# Fitting a Helical Minibinder to Ribosomal Protein bS20

A lone tyrosine stands among the many arginines of bS20, a small ribosomal subunit protein, here from Acidobacteriota. Its ring offers a flat surface on a strongly basic, largely helical target, which we approach with an 88-residue minibinder. Every structure and binding outcome below is predicted by computation, and none is measured.

Target: MATIKGTKRQARKHHRQSLERRMRNKSVRTRVRRQMRAMRVAIADGNAEQVKALLPATLSVIDVGWRKGVLHRNTASRYKSRMAKQAQAVISGKEA

Starting binder: MEEEGEGEGGEERRRRLRRELREFLREMSRLNDEYVREEMELHREWYEAPLEELEEIERKLDEVEDKIDYVAYLMNVYSDLYEYLIRQ

Here is the predicted structure of the unmutated complex.
Amino acid sequence: MATIKGTKRQARKHHRQSLERRMRNKSVRTRVRRQMRAMRVAIADGNAEQVKALLPATLSVIDVGWRKGVLHRNTASRYKSRMAKQAQAVISGKEA
Amino acid sequence: MEEEGEGEGGEERRRRLRRELREFLREMSRLNDEYVREEMELHREWYEAPLEELEEIERKLDEVEDKIDYVAYLMNVYSDLYEYLIRQ
């Protein structure tokens, strides 16, 4: 008899789903970190074209990080605000 | 007044198991809160740090996030076990 019965089956299913969610969130964490670093490098280089090209994706990935629970709300808000400000300074030719 | 026989001994063991499991979950929750605070501070440091320091901060973030993942895993497993036991 291969069929599983009882409440232990439901407990194992919940546990497995929690692990799968956490593994997916590790992938999201890597994406967010990679994108934010690329943005910081472009800002430090003063590369206005690269900064302009990267900014929309960077803000979007930070929002994904918050939505997926990888970034706390205050952290995500500060990242977005500071990166947008620094990006605008580079794009306009002013230093932050 | 009334005496409870064999059922009283079994209920006492059940109460002890529930208490021990509840205390374990409380300790895991405390650790999780501590690690989450540590993670939030590391994010603040990440943005303020010079570029050459980012790799080290990211290593620390990886470590604390792995600890958070492990504690959350334990909390889920034992929380599910606790719920199973109280439904018996």
């Amino acid at each position: 008899m291969a069929t599983i019965k009882g409440t232990k089956r439901q407990a194992r299913k919940h546990h497995r789903q929690s692990l799968e969610r956490r593994m997916r969130n590790k992938s999201v964490r890597t994406r967010v970190r990679r994108q934010m670093r690329a943005m910081r490098v472009a800002i430090a280089d003063g590369n206005a074209e690269q900064v302009k090209a990267l900014l929309p994706a960077t803000l979007s990935v930070i929002d994904v990080g918050w939505r997926k629970g990888v970034l706390h709300r205050n952290t995500a808000s500060r990242y977005k605000s500071r990166m947008a400000k620094q990006a605008q300074a580079v794009i306009s030719g002013k230093e932050a | 007044m009334e005496e409870e026989g064999e059922g009283e001994g079994g209920e006492e063991r059940r109460r002890r198991l529930r208490r021990e499991l509840r205390e374990f979950l409380r300790e895991m929750s405390r650790l999780n809160d501590e690690y989450v605070r540590e993670e939030m501070e590391l994010h603040r440091e990440w943005y303020e740090a010079p570029l050459e320091e980012l790799e080290e901060i990211e290593r620390k973030l990886d470590e604390v996030e792995d600890k958070i993942d492990y504690v959350a895993y334990l909390m889920n497993v034992y929380s599910d076990l606790y719920e199973y036991l109280i439904r018996q």

The binder begins with two helices against the target. The end of the first brings His43, Trp46 and Tyr47 up to the target's tyrosine, Tyr79. The second presents acidic side chains to the target's Lys26, Arg29, Arg33 and Arg37. Each candidate is made from the best design so far, called the reference, and is compared with it. Swaps always refer to the binder.

## 1. E48Q, L61F, E65D and D80Y

This candidate, with E48Q, L61F, E65D and D80Y, is a predicted regression from the reference. Binder position 48 loses its salt bridge to the target's Arg82, and position 80 its hydrogen bond to His14. The new Phe61 rests against the target's Arg33, and Asp65 adds a salt bridge to Arg22, but the whole pose shifts. The lost polar contacts may outweigh the gains, though no swap can be singled out. The starting design remains the reference.

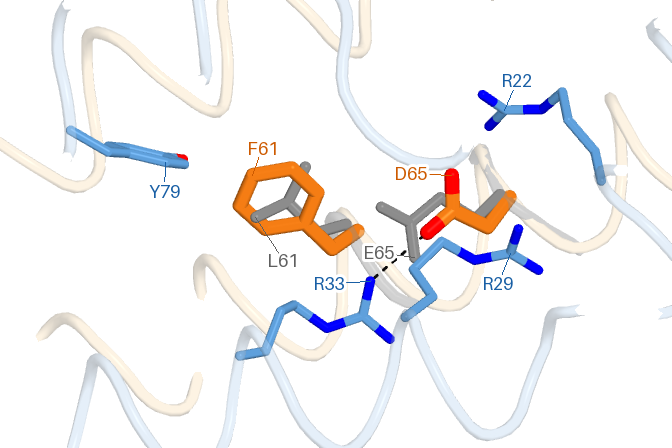
E65D and L61F near the target's Arg22, Arg29 and Arg33, with the old binder laid onto the new pose, old side chains gray, new ones orange and target residues blue. Dashes in these pictures mark polar contacts in a single prediction; a bond that most other predictions lack is treated as absent in the text.

## 2. Y47W

After Y47W, binding is tentatively predicted to be unchanged. The binder's tyrosine, in the first helix, lies against the target's Tyr79 and Arg82. Tryptophan keeps both, reaches Arg40, Met83 and Gln86, and makes a backbone hydrogen bond to Arg40. However, the binder's neighboring Trp46 loses Met83, so the larger ring may partly be redistributing contact. The swap is not kept.

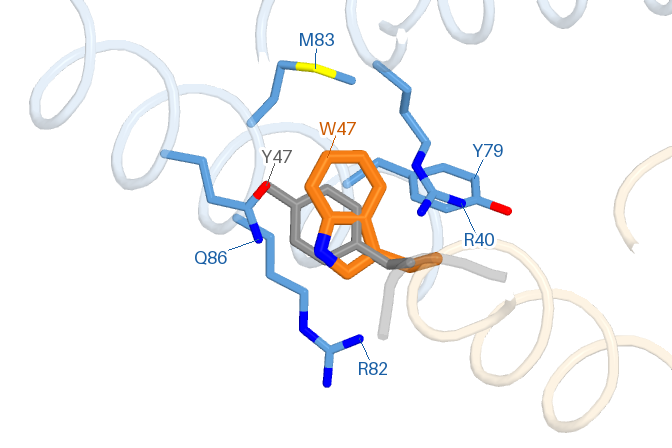
Y47W beside the target's Arg40, Tyr79, Arg82, Met83 and Gln86.

## 3. L51Y

Relative to the reference, L51Y probably binds worse, according to the prediction. Leu51, early in the binder's second helix, leans on the target's Arg40, whereas tyrosine meets Val41 instead. The binder's Trp46 also loses the target's Tyr79 and Met83, and Asp66 its salt bridge to Lys26. The bulkier ring seems to unseat other residues, and leucine stays.

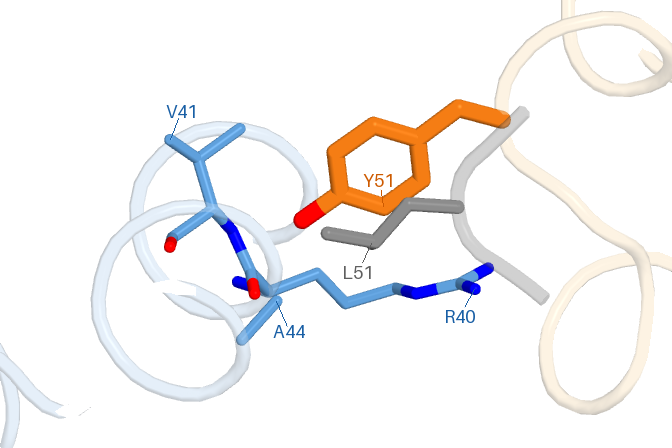
L51Y near the target's Arg40, Val41 and Ala44.

## 4. A72K

The predicted effect of A72K on affinity is beneficial. Ala72, in the binder's second helix, has no lasting contact with the target, and lysine only grazes Arg21, which shares its charge. The gains lie elsewhere: the binder's Asp66 forms a salt bridge with the target's Arg22, and Asn76 settles against His14 with a backbone hydrogen bond. Lysine's own contact does not explain the result, so the effect may be indirect. This candidate becomes the reference.

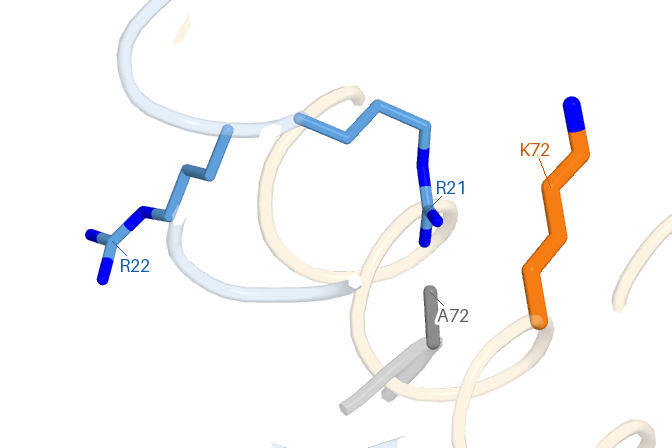
A72K near the target's Arg21 and Arg22.

## 5. W46L, Y47I, L54A and Y73F

Together, W46L, Y47I, L54A and Y73F mark a predicted step back from the reference. The binder's Trp46 nestles among the target's Met36, Arg37, Arg40, Tyr79 and Met83, while leucine retains only the backbone hydrogen bond to Arg40. Ala54 gives up most of its predecessor's contact with the target's Arg37 and Arg40. Ile47 and Phe73 keep their partners, which points suspicion at positions 46 and 54 without proving it. None is kept.

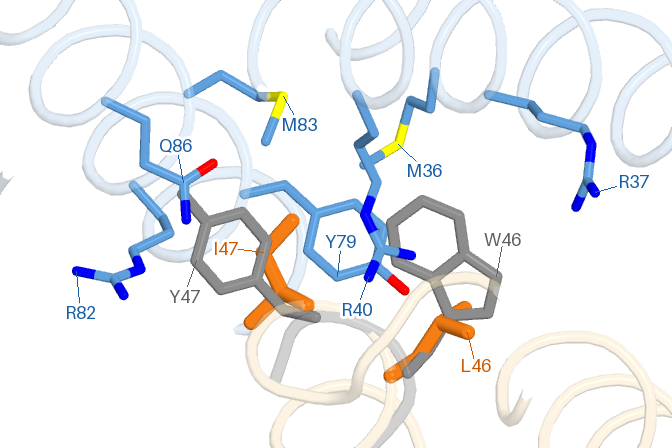
Y47I and W46L among the target's Met36, Arg40, Tyr79, Arg82 and Met83.

## 6. Y84I

With Y84I, the tentative prediction is that binding holds steady. At this position near the binder's C-terminus, tyrosine and isoleucine both touch the target's Thr3. That peripheral contact apparently needs neither a ring nor a hydroxyl group. The reference keeps Tyr84.

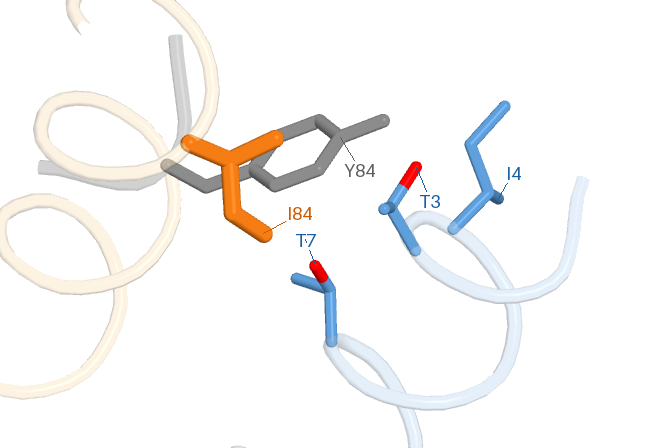
Y84I near the target's Thr3, Ile4 and Thr7.

## 7. D66E

Compared with the reference, D66E is expected to bind about the same. Glutamate extends this second-helix side chain by one carbon and preserves its salt bridge to the target's Arg22. Elsewhere, the binder's Asp62 gains a bridge to Arg29, while Met40 leaves His72 and Asn76 loses its hydrogen bond to His14. A flexible arginine can plausibly accommodate either acid. Asp66 stays.

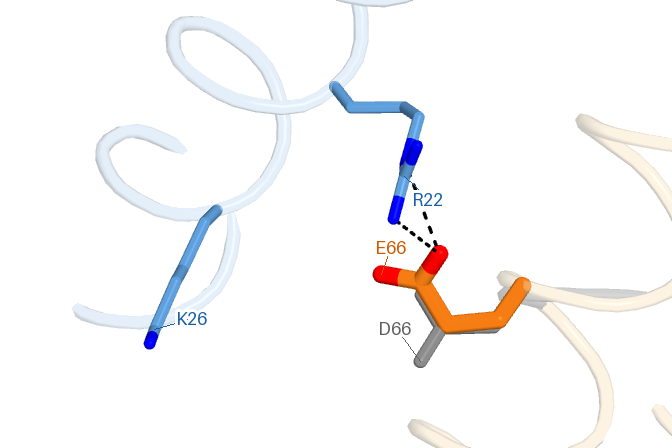
D66E near the target's Arg22 and Lys26.

## 8. H43E, W46L, Y47E and D66N

The combined effect of H43E, W46L, Y47E and D66N on predicted affinity is strongly detrimental. No reliable arrangement of the complex emerges, so the new contacts cannot be read. The swaps remove all three binder rings around the target's Tyr79, including the hydrogen-bonding His43, and neutralize the partner of its Arg22. Added acids do not seem to make up for these losses, even on so basic a target. The reference stands.

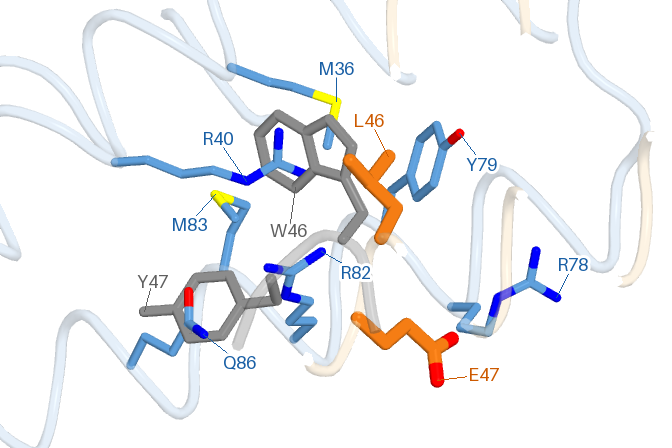
Y47E and W46L with the target's Met36, Arg40, Tyr79 and Arg82.

## 9. D69W

D69W brings no predicted change from the reference. The binder's Asp69, midway along the second helix, now only brushes the target from Ser18 to Asn25. Tryptophan lies against Leu19 and Arg22 there, but the binder's Tyr73 loses Ser18, and Asn76 and Val77 each give up an interaction with His14. Gains and losses may cancel, and the swap is not kept.

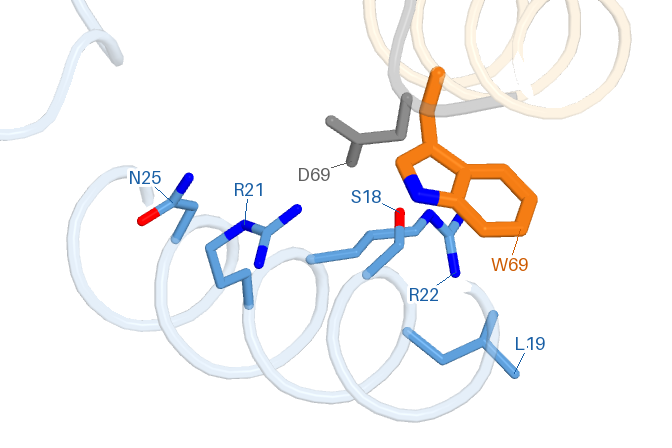
D69W beside the target's Ser18, Leu19 and Arg22.

## 10. W46L

After W46L alone, predicted binding is sharply reduced. The binder's backbone hydrogen bond to the target's Arg40 survives, but the side-chain contacts with Met36, Arg37, Arg40, Tyr79 and Met83 vanish. The binder's His43 also loses its backbone hydrogen bond to Tyr79. Leucine is hydrophobic but probably too small to bridge these target helices as the broad indole ring does. Why the penalty is milder in candidate 5, which includes this swap, is unclear from the contacts. Trp46 stays.

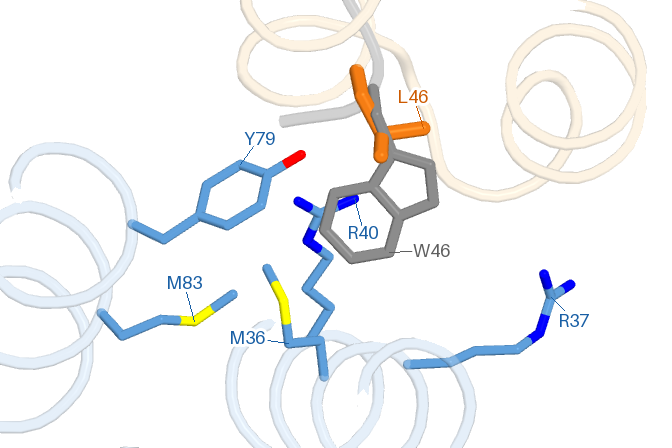
W46L among the target's Met36, Arg37, Arg40, Tyr79 and Met83.

## 11. M40A

Relative to the reference, M40A probably binds the same in the model. Met40, in the binder's first helix, touches His72 in a target loop, and alanine no longer reaches it. The binder also loses Asn76's hydrogen bond to His14 and Leu81's contact with Thr7. These interactions appear to contribute little, but with no gain the reference is unchanged.

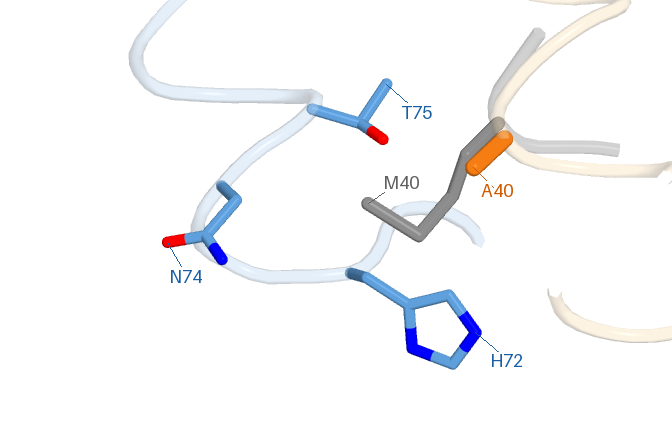
M40A near the target's His72, Asn74 and Thr75.

## 12. E48Q, L61T, D62E and E65R

The expected effect of E48Q, L61T, D62E and E65R on affinity is detrimental. The binder's Gln48 loses the salt bridge to the target's Arg82, and Thr61 draws back from Arg33. Arg65 replaces a bridge to the target's Arg29 with like-charge proximity, although Glu62 now pairs with both Arg29 and Arg33. Poorer charge matching is a reasonable inference. E48Q also occurs in candidate 1, but neither case isolates it. None of the swaps is kept.

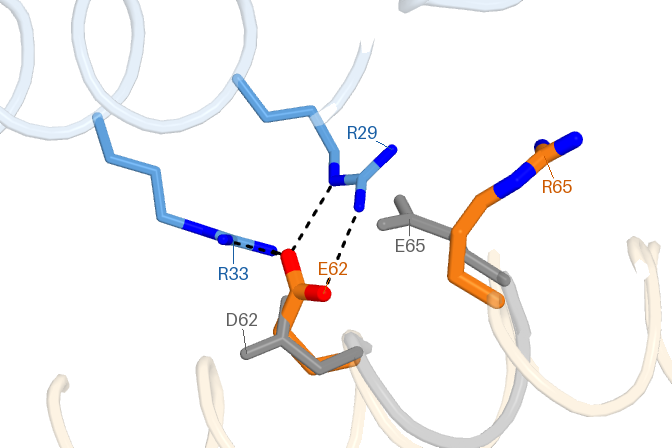
E65R and D62E facing the target's Arg29 and Arg33.

## 13. Y47W, D69W, N76P and D80L

Taken together, Y47W, D69W, N76P and D80L are a predicted improvement on the reference. The binder's Trp47 spreads across the target's Arg40, Ile43, Tyr79, Arg82, Met83 and Gln86. Trp69 covers Ser18, Leu19 and Arg22 and hydrogen-bonds to the Ser18 backbone. Further along the binder, Pro76 stays against the target's His14 without asparagine's hydrogen bond, and Leu80 trades His14 for Gln10 and Ala11. The binder's Tyr73 gains hydrogen bonds to His14 and His15.

Each tryptophan swap is neutral alone in earlier candidates, so the benefit may come from positions 76 and 80 or from the combination. All four pass into the new reference.

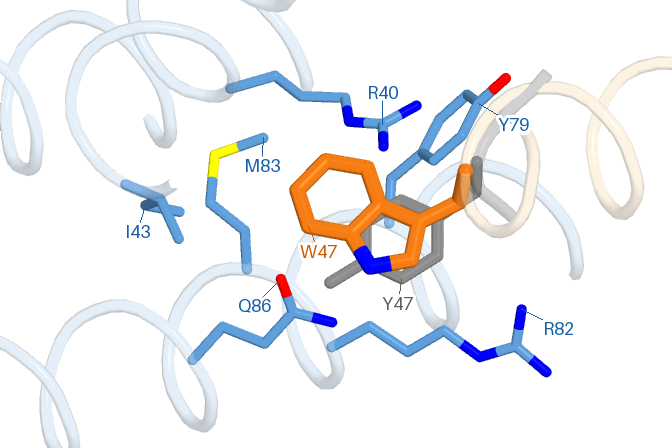
Y47W against the target's Arg40, Ile43, Tyr79, Arg82, Met83 and Gln86.

## 14. H43E, W46L, W47E and L51E

After H43E, W46L, W47E and L51E, predicted binding falls steeply, and the model finds no trustworthy placement for the binder. The swaps strip away the rings around the target's Tyr79 and the leucine against its Arg40 and Val41. As in candidate 8, carboxylates seem poor substitutes for a fitted surface, although W46L might account for much of the loss by itself. The reference stands.

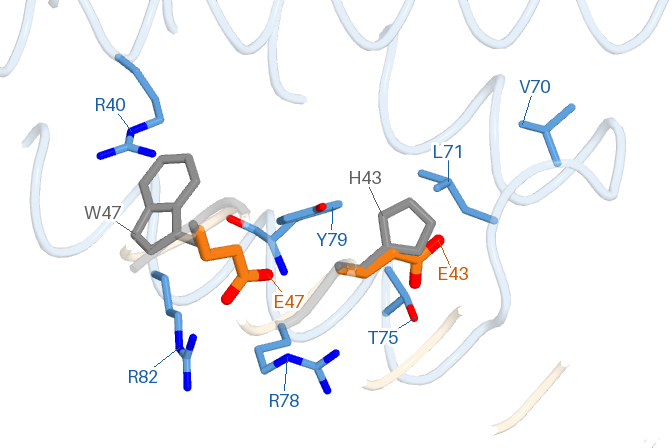
W47E and H43E near the target's Arg40, Thr75, Tyr79 and Arg82, with the variant laid onto the earlier design's pose.

## 15. W46Y, W47S, D66W and W69E

Against the reference, the candidate with W46Y, W47S, D66W and W69E is predicted to bind far worse. The binder's Tyr46 keeps the target's Met36 and Tyr79 but loses Arg37 and Arg40, and little Ser47 reaches only Arg78 and Tyr79. Trp66 touches the target's Arg22 without a salt bridge, while Glu69 gains one to Arg29 and leaves Ser18 and Leu19. The binder's Leu51 also parts from Arg40. A weakened hold around that arginine is a plausible cause, though the swaps cannot be separated. All are set aside.

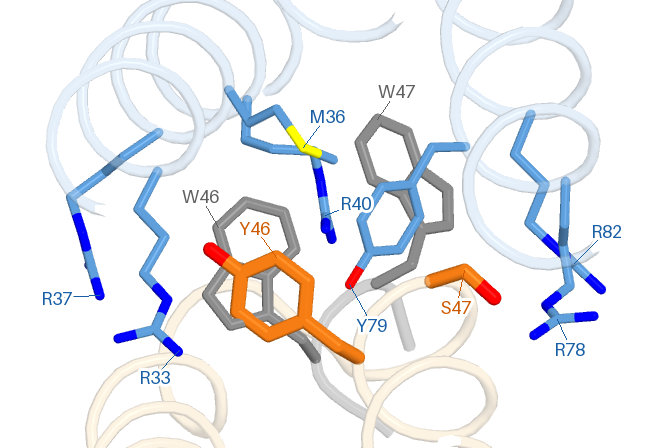
W47S and W46Y near the target's Met36, Arg40, Arg78 and Tyr79.

## 16. A49M

The computed effect of A49M on affinity is detrimental. Position 49 lies in the loop joining the binder's helices, and both residues make the same backbone hydrogen bond to the target's Arg40. Nearby, the binder's Trp47 loses its own backbone bond to Arg40, and Arg44 leaves the target's Arg78. The longer side chain adds no contact and may disturb the turn. Alanine stays.

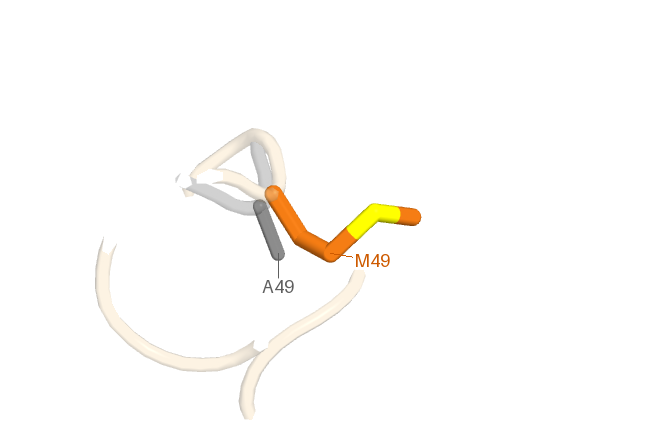
A49M, with no target residue close enough to be drawn.

## 17. H43E, W47E, A49G and L80Y

The set H43E, W47E, A49G and L80Y is a large predicted regression from the reference. The binder's Glu47 forms salt bridges with the target's Arg78 and Arg82, but Glu43 loses histidine's hydrogen bonds to Tyr79. Gly49 keeps the backbone bond to Arg40, and Tyr80 touches Gln10 and His14. The binder's Trp46, although retained, slips off the target's Arg37 and Tyr79 toward Arg33. This suggests that it needs its neighbors to hold it in place. The reference is unchanged.

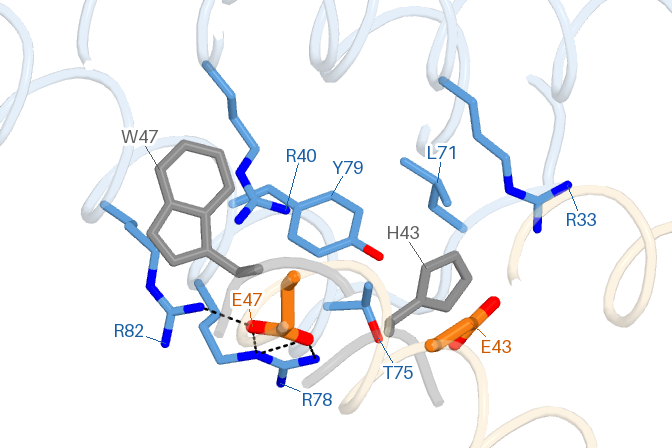
W47E and H43E near the target's Thr75, Arg78, Tyr79 and Arg82.

## 18. W47Y

After W47Y, binding is tentatively modelled as unchanged. The binder's restored tyrosine covers less ground, lying against the target's Arg78, Tyr79 and Arg82, while Trp46 regains Met83. This mirrors candidate 2: either ring serves, so tryptophan here is unlikely to explain the gain in candidate 13. The reference keeps Trp47.

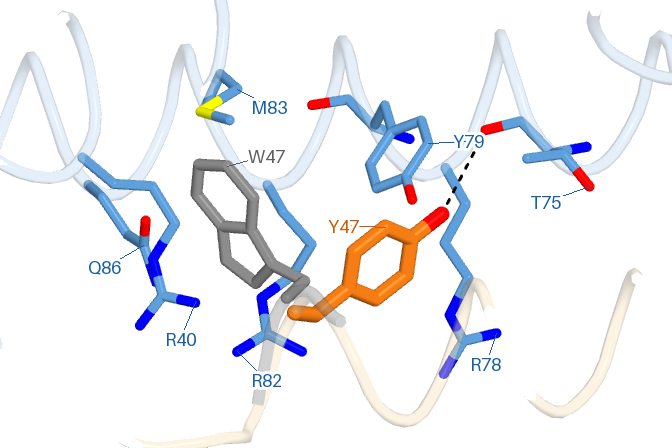
W47Y beside the target's Arg78, Tyr79, Arg82 and Met83.

## 19. L61Q

Relative to the reference, L61Q is predicted to bind much the same. Leu61, in the binder's second helix, only skims the target's Arg33, whereas glutamine hydrogen-bonds to it. That arginine already pairs with the binder's Asp62, so another polar partner may add little. The swap is not kept.

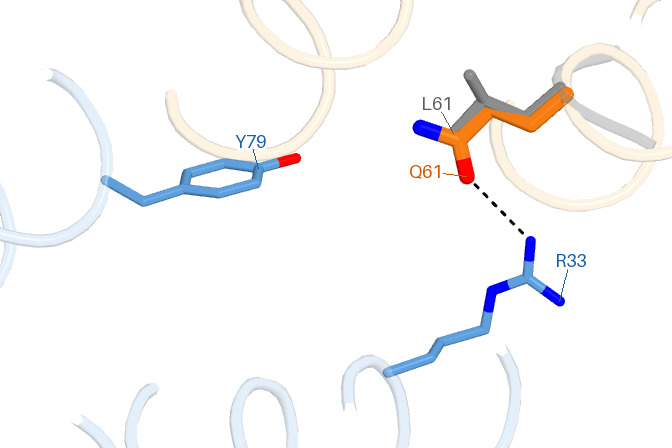
L61Q near the target's Arg33 and Tyr79.

## What the target asks of a binder

The best design is candidate 13, which carries A72K together with Y47W, D69W, N76P and D80L. It is predicted to bind far better than the starting design, and its interface is modelled with confidence.

Final binder: MEEEGEGEGGEERRRRLRRELREFLREMSRLNDEYVREEMELHREWWEAPLEELEEIERKLDEVEDKIWYVKYLMPVYSLLYEYLIRQ

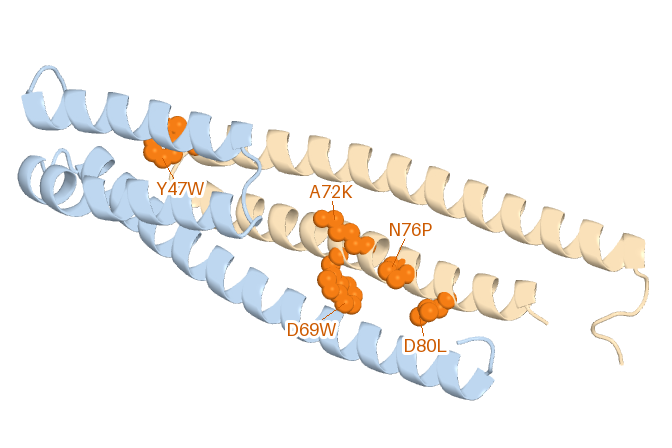
The final complex, with the target pale blue, the binder pale orange and side chains that differ from the start as orange spheres.

Above all, the predictions favor tryptophan at binder position 46, bridging the target's Met36, Arg37, Arg40 and Tyr79. Beside it, they favor tyrosine or tryptophan at 47 and a compact alanine and leucine at 49 and 51, around the target's Arg40. The binder's His43, which hydrogen-bonds to Tyr79, also seems worth keeping, although it is never changed alone.

Acids appear best placed at binder positions 48, 58, 62, 65 and 66, facing the target's Arg82, Arg37, Arg33, Arg29 and Arg22, respectively. Along the target's N-terminal helix, the predictions favor the binder's Trp69, Pro76 and Leu80 as part of a set, with Tyr73 hydrogen-bonding to the target's histidines and Lys72 perhaps helping indirectly. Binder positions 40, 61 and 84 tolerate the single swaps tried.

The predictions argue against shrinking the binder's Trp46, enlarging residues 49 or 51 and, less firmly, removing or reversing charges that pair with target arginines. They also disfavor every candidate that trades the rings around the target's Tyr79 for acids. Basic as bS20 is, its modelled preference is for a closely fitted aromatic cluster with salt bridges alongside.